User: The target is an FHA domain-containing protein from Actinomycetota.

Target sequence: MFCTTCGQRNRDDAHFCANCGSPLHDDTTIGFTPISSEDEDEEHVHEPSSELEPGQALLVVKRGANAGSRFLIDTDVTTAGRHPESDIFLDDVTVSRRHAEFRRDDGRFSIHDAGSLNGTYVNQRRVESTELANGDELQIGKFKLTFYTGE

Starting binder: SYMEFALFEAKLEFQSVVYAYLEQLDLTEDQKEEIMRELDGVLEGIIARLLAAGDPRALEIFEARMQEIYNAIVRDGKSFESVLRVLRSFQ

Co-folded model of the target and the binder:
């Protein structure tokens, strides 16, 4: 991993940068105190599809500062990108301004890469376009998301 | 593959590091975008060669190459043109 303070390459298991002493391994979220795991460890993440109408879909951010954020997809074209006017605004430099589109056609959902720099991944495979199924795992830049549909 | 995905994730982390440096320079958004596109071309070229070689140390080699690139950018890349010149030297 690279130190964000001085740029020095460090081992992935290092706790502090060997060059500047800055802390490393900021465990995905800064300042997050552990919450009792018994009440929060299995919230309704696995079954949000039970709350969706037919023809709707939901994206749930699984990791990062936006973990738990939800984006409803209920139109025929939904844009995703770093541009502030994107329907799904993913504010990270690893996301292209126009990164991808979700399309709904006859109750089926697909994702289409829009010429992104870093590509669009579905279940750890880079795609130009593919049909989406409930539970598919997406990656757009550093964002990892899970796709849920009402079907 | 595991290695292909590991190299991809390392690239994303490095893009964030380089962009943080570019934010310290007097650059327009278009200039930063062009630099990031040039950087992606350099990194993807290295990744392709590492995957073709099949060396199990590919990730270690890639990270060493990224360190070389970062050091050169910080040393010599004080402007839009100089950052591009540095990146092109790694093509």
């Amino acid at each position: 991993m690279f130190c964000t303070t001085c740029g020095q390459r460090n081992r992935d298991d290092a706790h502090f940068c060997a060059n500047c002493g800055s802390p490393l391994h900021d465990d995905t979220t800064i300042g997050f105190t552990p919450i009792s795991s018994e009440d929060e460890d299995e919230e309704h993440v696995h079954e949000p599809s039970s709350e969706l109408e037919p023809g709707q879909a939901l994206l749930v951010v699984k990791r990062g500062a936006n973990a738990g954020s939800r984006f409803l997809i209920d139109t025929d074209v939904t844009t995703a990108g770093r541009h502030p006017e994107s329907d799904i605004f993913l504010d990270d430099v690893t996301v292209s301004r126009r990164h991808a589109e979700f399309r709904r056609d006859d109750g089926r959902f697909s994702i289409h890469d829009a010429g992104s720099l870093n590509g669009t991944y579905v279940n750890q495979r880079r795609v130009e376009s593919t049909e989406l199924a409930n539970g598919d795992e997406l990656q757009i830049g550093k964002f990892k998301l899970t796709f849920y549909t009402g079907e | 593959s595991y290695m292909e995905f590991a190299l991809f994730e390392a690239k994303l982390e490095f893009q964030s590091v380089v962009y943080a440096y570019l934010e310290q320079l007097d650059l327009t958004e278009d200039q930063k975008e062009e630099i990031m596109r040039e950087l992606d071309g350099v990194l993807e070229g290295i990744i392709a060669r590492l995957l073709a070689a099949g060396d199990p140390r590919a990730l270690e080699i890639f990270e060493a190459r990224m360190q070389e690139i970062y050091n050169a950018i910080v040393r010599d890349g004080k402007s839009f043109e100089s950052v591009l010149r540095v990146l092109r030297s790694f093509q």

Every structure and outcome here is computed, and none comes from a measurement.

The binder's Q15, on helix 1, hydrogen-bonds to target N118. Would the Q15L mutant be expected to outcompete the starting binder?

Expert: No, it is predicted to lose badly, and it has no reliable modelled position on the target. Leucine lacks glutamine's amide, so the likely cost is the hydrogen bond to N118. The starting binder remains the running best.

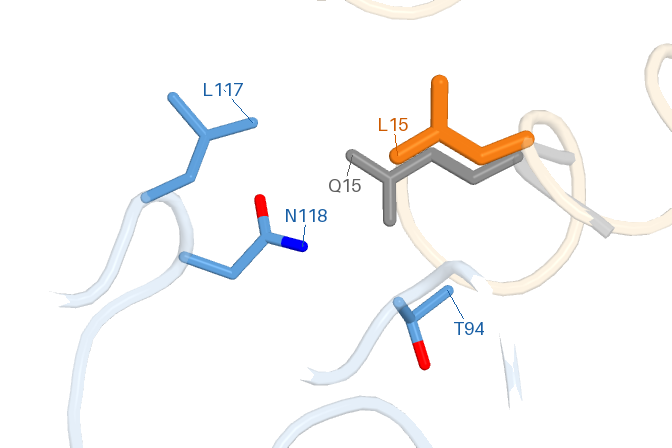
Q15L is shown with target T94, L117 and N118, with the old side chain gray, the new one orange and target residues blue. Each close-up shows one of several predicted models, with close polar atoms joined by dashes; the discussion ignores those that don't recur across predictions.

User: On helix 1, E9 forms a salt bridge with target K144, and L12 nestles against target T94, N118, G141 and K142. Would you expect E9W+L12F to loosen the binder's hold?

Expert: Yes, the predicted hold loosens greatly, and no convincing bound arrangement emerges. The larger rings may crowd the interface, and a negative charge is gone, but neither swap can be blamed alone.

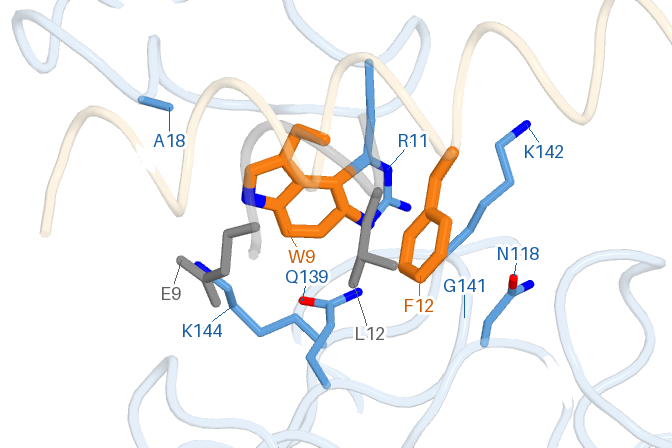
E9W+L12F is shown with target residues including N118, Q139, G141, K142 and K144.

User: D40, on helix 2, rests against target L117. True or false: relative to the running best, D40N would favor predicted binding.

Expert: True, modelled binding improves, and this mutant becomes the running best. N40 keeps the contact with L117 and adds a hydrogen bond to its backbone. Asparagine can donate a hydrogen bond where charged aspartate cannot, which plausibly outweighs a lost contact between binder F14 and target F2.

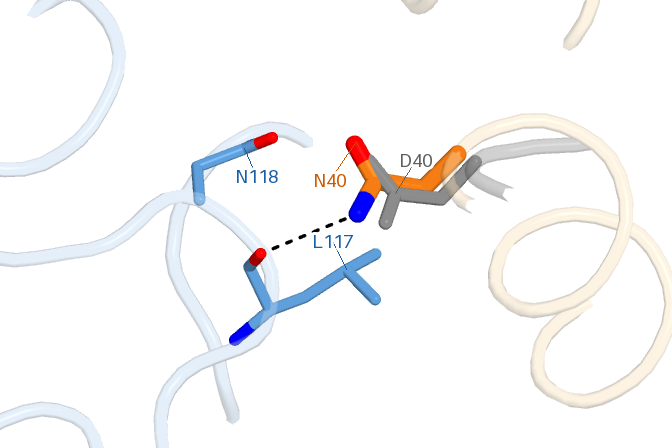
D40N is shown with target L117 and N118.

User: R37, on helix 2, grazes target L117, while E63, on helix 3, now has no stable target contact. Would R37E+E63K be expected to outcompete the running best?

Expert: Yes, it is predicted to win, so both swaps are carried forward. E37 settles against L117, and K63 finds no lasting partner. The closer packing may help, as may the rearranged charges, but the two contributions cannot be separated here.

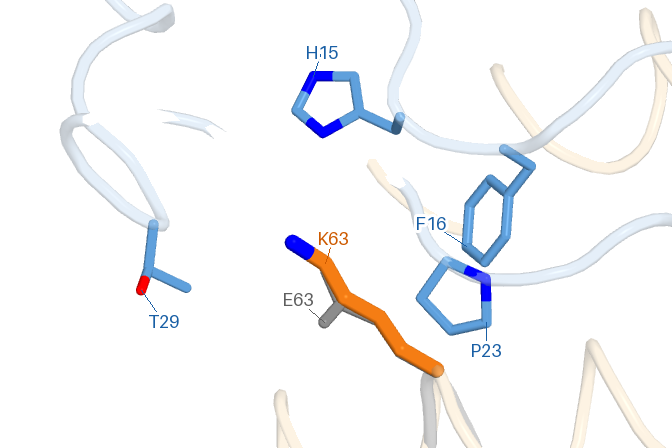
E63K is shown with target H15, F16, P23 and T29, with the old binder overlaid on the new pose.

User: F8, on helix 1, lies against target Y121 and Q139. Would you expect F8E to loosen the hold?

Expert: Yes, the modelled hold loosens sharply. E8 only brushes target N118 and Y121, the binder shifts, and its F5 parts from Q139. An aromatic ring probably covers this surface in a way that glutamate, which is costly to pull out of water, cannot.

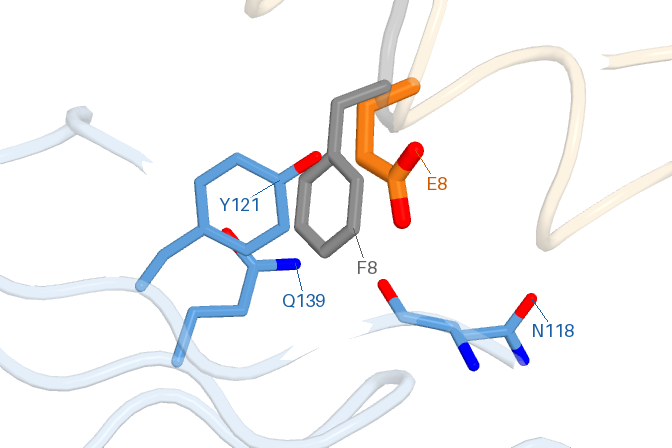
F8E is shown with target N118, Y121 and Q139.

User: Return to binder E9 and its salt bridge with target K144. True or false: E9D would favor predicted binding.

Expert: False; computed binding is about the same, so E9 stays. The shorter D9 loses the bridge and just grazes target Q139. Binder F5 also leaves Q139, while binder E33 gains a salt bridge with target R97. These changes may cancel, or the K144 bridge may be worth little.

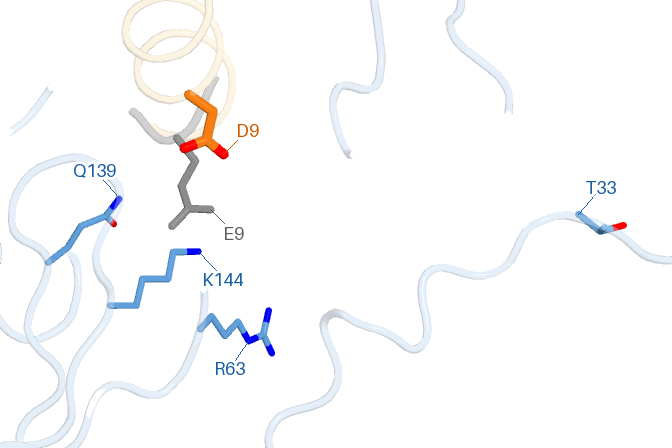
E9D is shown with target T33, R63, Q139 and K144.

User: E13, on helix 1, forms a salt bridge with target K142. Would E13K be expected to outcompete the running best?

Expert: No, it is predicted to lose. K13 makes no persistent contact with the target. The likely reason is that reversing the charge removes the attraction to K142 and leaves two positive side chains near each other.

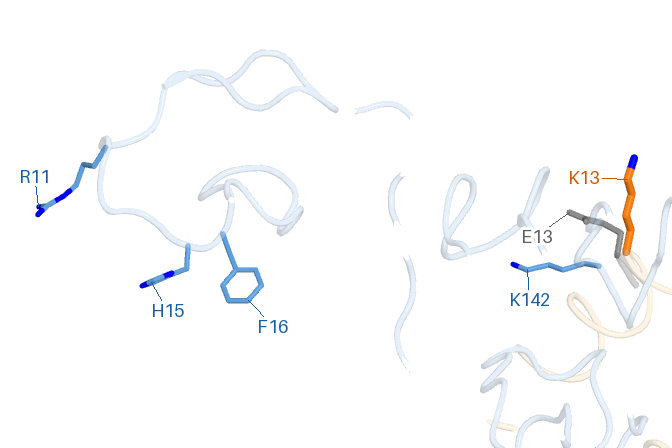
E13K is shown with target R11, H15, F16 and K142.

User: K63, on helix 3, has no regular partner on the target. Would you expect K63Q to loosen the hold?

Expert: No, the predicted hold is essentially unchanged, and K63 stays. Q63 has no partner either, suggesting that a positive charge is not essential here. The binder shifts, separating its F5, E33 and E37 from target Q139, R82 and L117, respectively. The contacts do not explain why those losses cost so little.

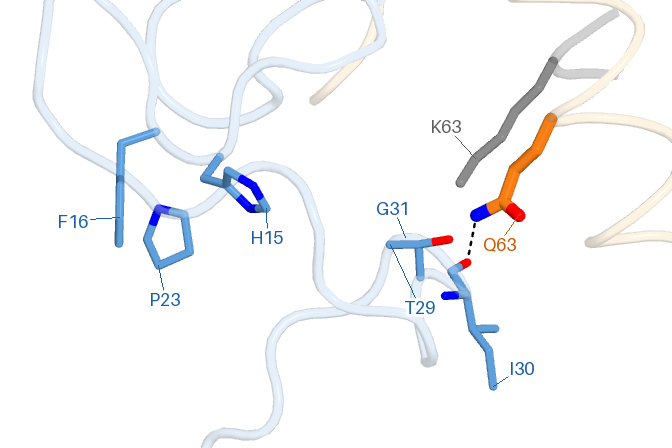
K63Q is shown with target H15, F16, P23, T29, I30 and G31.

User: Q67, also on helix 3, leans on target G21. True or false: Q67N would favor predicted binding.

Expert: False; modelled binding hardly changes, and the swap is not kept. The binder repositions, and the shorter N67 has no stable contact with the target. Touching G21 apparently contributes little.

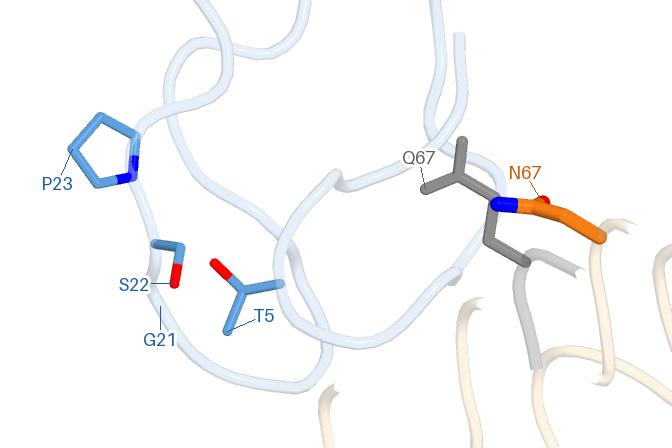
Q67N is shown with target T5, G21, S22 and P23.

User: Would E13L, replacing the binder glutamate that pairs with target K142, be expected to outcompete the running best?

Expert: No, the prediction is that it loses. L13 only skims K142, the binder moves, and its E37 comes away from target L117. Since both neutral leucine and positive lysine fall short, the missing salt bridge is a likelier shared cause than repulsion.

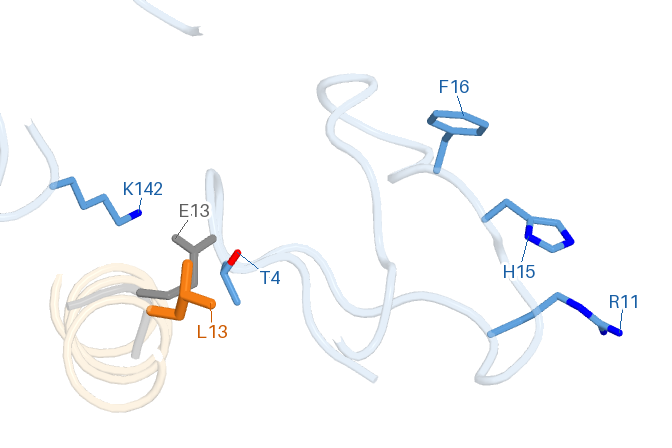
E13L is shown with target T4, R11, H15, F16 and K142.

User: Binder Q15 still hydrogen-bonds to target N118. Would you expect Q15Y to loosen the hold?

Expert: Yes, the computed hold loosens. Y15 lies against target T94, L117 and N118 without making the hydrogen bond, and the binder shifts, its L12 losing contact with target K142. The ring's packing seems to be an incomplete substitute for a well-placed amide.

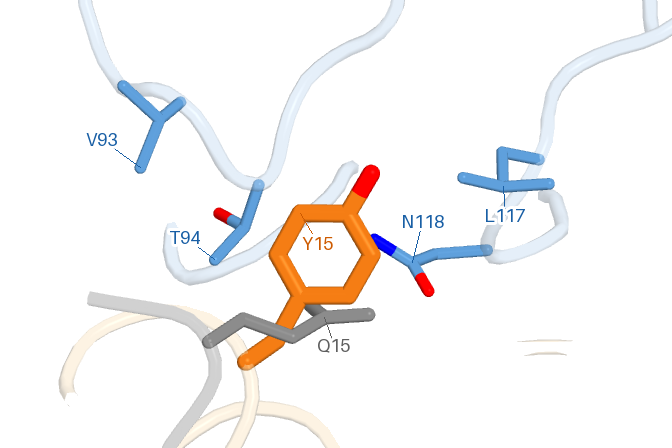
Q15Y is shown with target V93, T94, L117 and N118.

User: Take binder E13 and Q15 together, the partners of target K142 and N118. True or false: E13V+Q15L would favor predicted binding.

Expert: False; it is predicted to disfavor binding strongly. In the shifted complex, V13 just reaches target F32 and L15 scarcely meets N118. Neither nonpolar side chain can replace the salt bridge or hydrogen bond. That fits the single swaps at these positions, though each one's share is unknown.

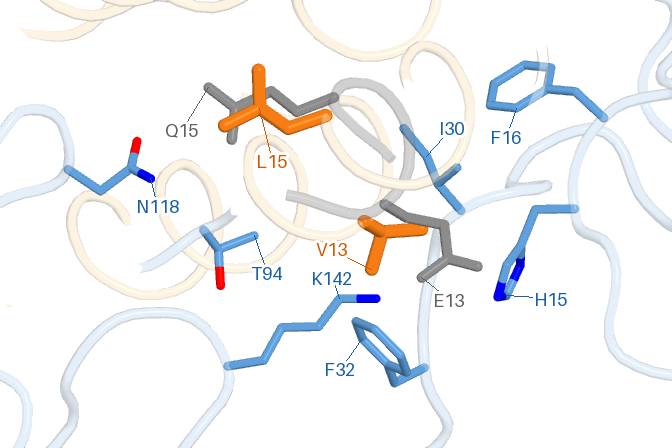
E13V+Q15L is shown with target residues including F32, T94, N118 and K142.

User: Binder L12 sits among target T94, N118, G141 and K142, and binder N40 touches target L117 and hydrogen-bonds to its backbone. Would L12Y+N40E be expected to outcompete the running best?

Expert: No, it is predicted to lose by a wide margin, with no dependable placement on the target. Tyrosine may be too bulky for the leucine's niche, and glutamate lacks asparagine's hydrogen-bond donor. Either or both could be responsible.

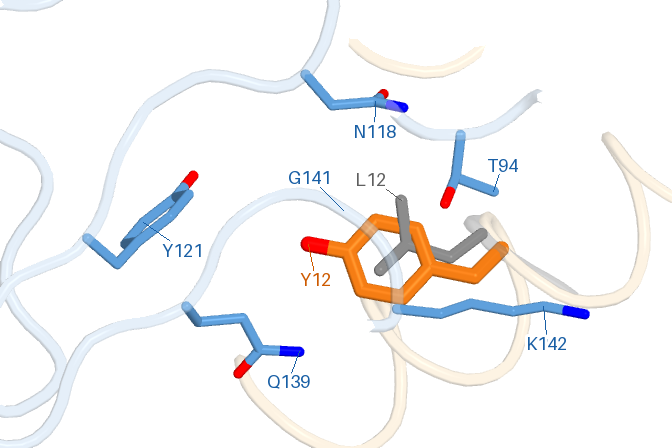
L12Y is shown with target T94, N118, Y121, Q139, G141 and K142.

User: F5, near the start of helix 1, rests on target Q124 and Q139. Would you expect F5Q to loosen the hold?

Expert: No, the predicted hold tightens, and this mutant becomes the running best. Q5 only brushes Q124, and the binder settles differently. A flexible polar side chain may suit these polar neighbors better than a ring, but its sparse contact does not itself explain the gain.

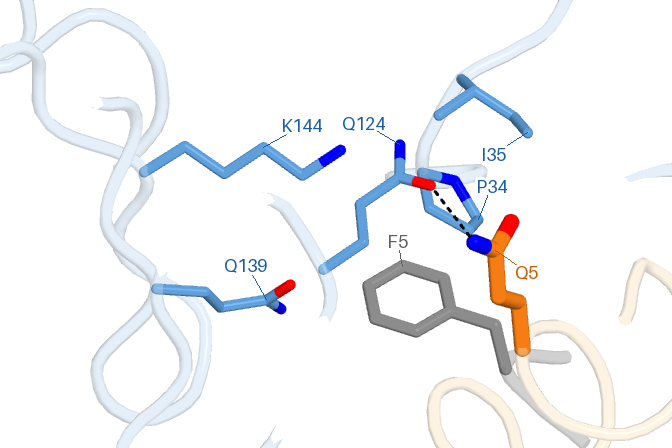
F5Q is shown with target P34, I35, Q124, Q139 and K144.

User: V17, on helix 1, makes no lasting target contact in the running best. True or false: V17Y would favor predicted binding.

Expert: False; computed binding stays about level, so V17 remains. The binder shifts, and Y17 lightly touches target H15 and F16. Such glancing contact probably buries too little surface to matter.

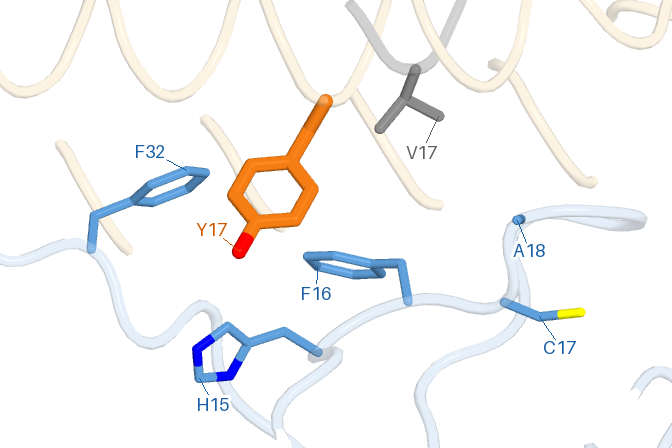
V17Y is shown with target H15, F16, C17, A18 and F32.

User: Y19, further along helix 1, presses against target V93. Would Y19M be expected to outcompete the running best?

Expert: Plausibly not; the predictions have them evenly matched, and Y19 stays. M19 still lies against V93, although the binder moves and its E33 loses the salt bridge with target R82. Either side chain seems to supply the nonpolar surface that suits valine.

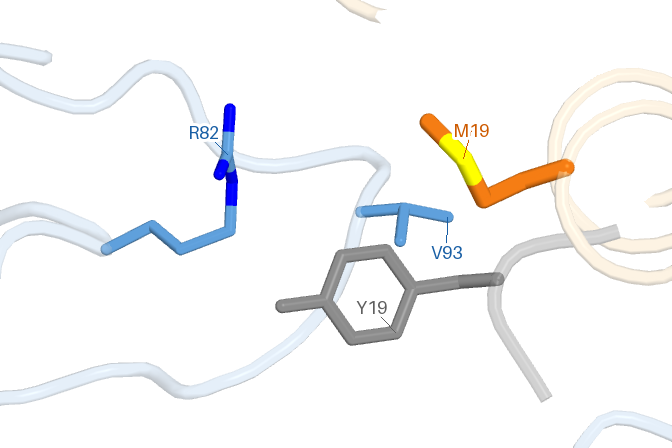
Y19M is shown with target R82 and V93.

User: Binder Q15 hydrogen-bonds to target N118, while Y70, on helix 3, now has no consistent target contact. Would you expect Q15M+Y70S to loosen the hold?

Expert: Yes, the modelled hold is far looser. The binder shifts, M15 lies against target L117 and N118 without the hydrogen bond, and S70 has no partner. Losing the amide is a cause consistent with the other Q15 swaps, but removing the Y70 ring may also matter.

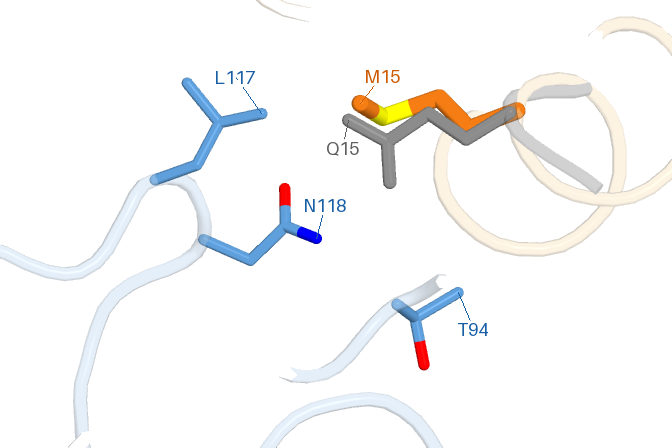
Q15M is shown with target T94, L117 and N118.

User: Which design is best overall?

Expert: The F5Q+R37E+D40N+E63K mutant. It is predicted to bind far better than the starting binder, and its interface is modelled with confidence.

Its sequence: SYMEQALFEAKLEFQSVVYAYLEQLDLTEDQKEEIMEELNGVLEGIIARLLAAGDPRALEIFKARMQEIYNAIVRDGKSFESVLRVLRSFQ

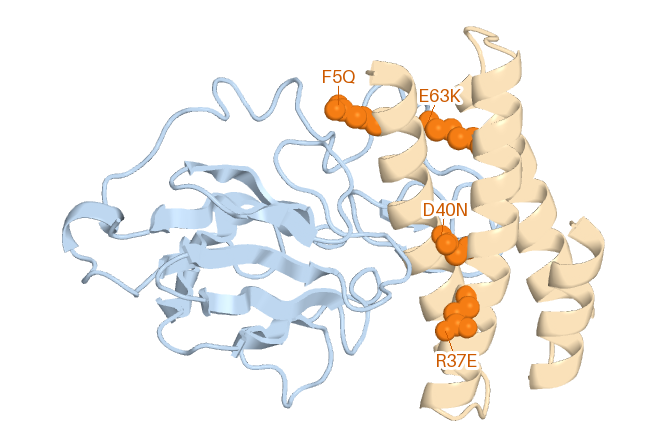
The final complex is shown with the target pale blue, the binder pale orange and the side chains that differ from the start as orange spheres.

User: What does this target want from a binder?

Expert: The predictions favor a helix 1 that combines snug packing with well-placed polar groups. Binder K11 and Q15 hydrogen-bond to target N118, while binder E13 and S16 meet target K142 through a salt bridge and a hydrogen bond. Single swaps support an aromatic ring at binder position 8, against target Y121 and Q139, an acid at 13 and glutamine at 15. Leucine appears to suit position 12, although larger rings appear there only in paired swaps. Glutamine is favored over phenylalanine at 5.

On helix 2, the predictions favor asparagine at 40 for the backbone of target L117. Binder E37 also rests on L117, though its benefit is not isolated, and binder E33 pairs with target R82 and R97.

Binder positions 9, 17, 19, 63 and 67 tolerate the single swaps tried. The predictions argue against an acid at 8, against losing the acid at 13, probably against extra bulk at 12, and against trading the hydrogen bond at 15 for nonpolar contact.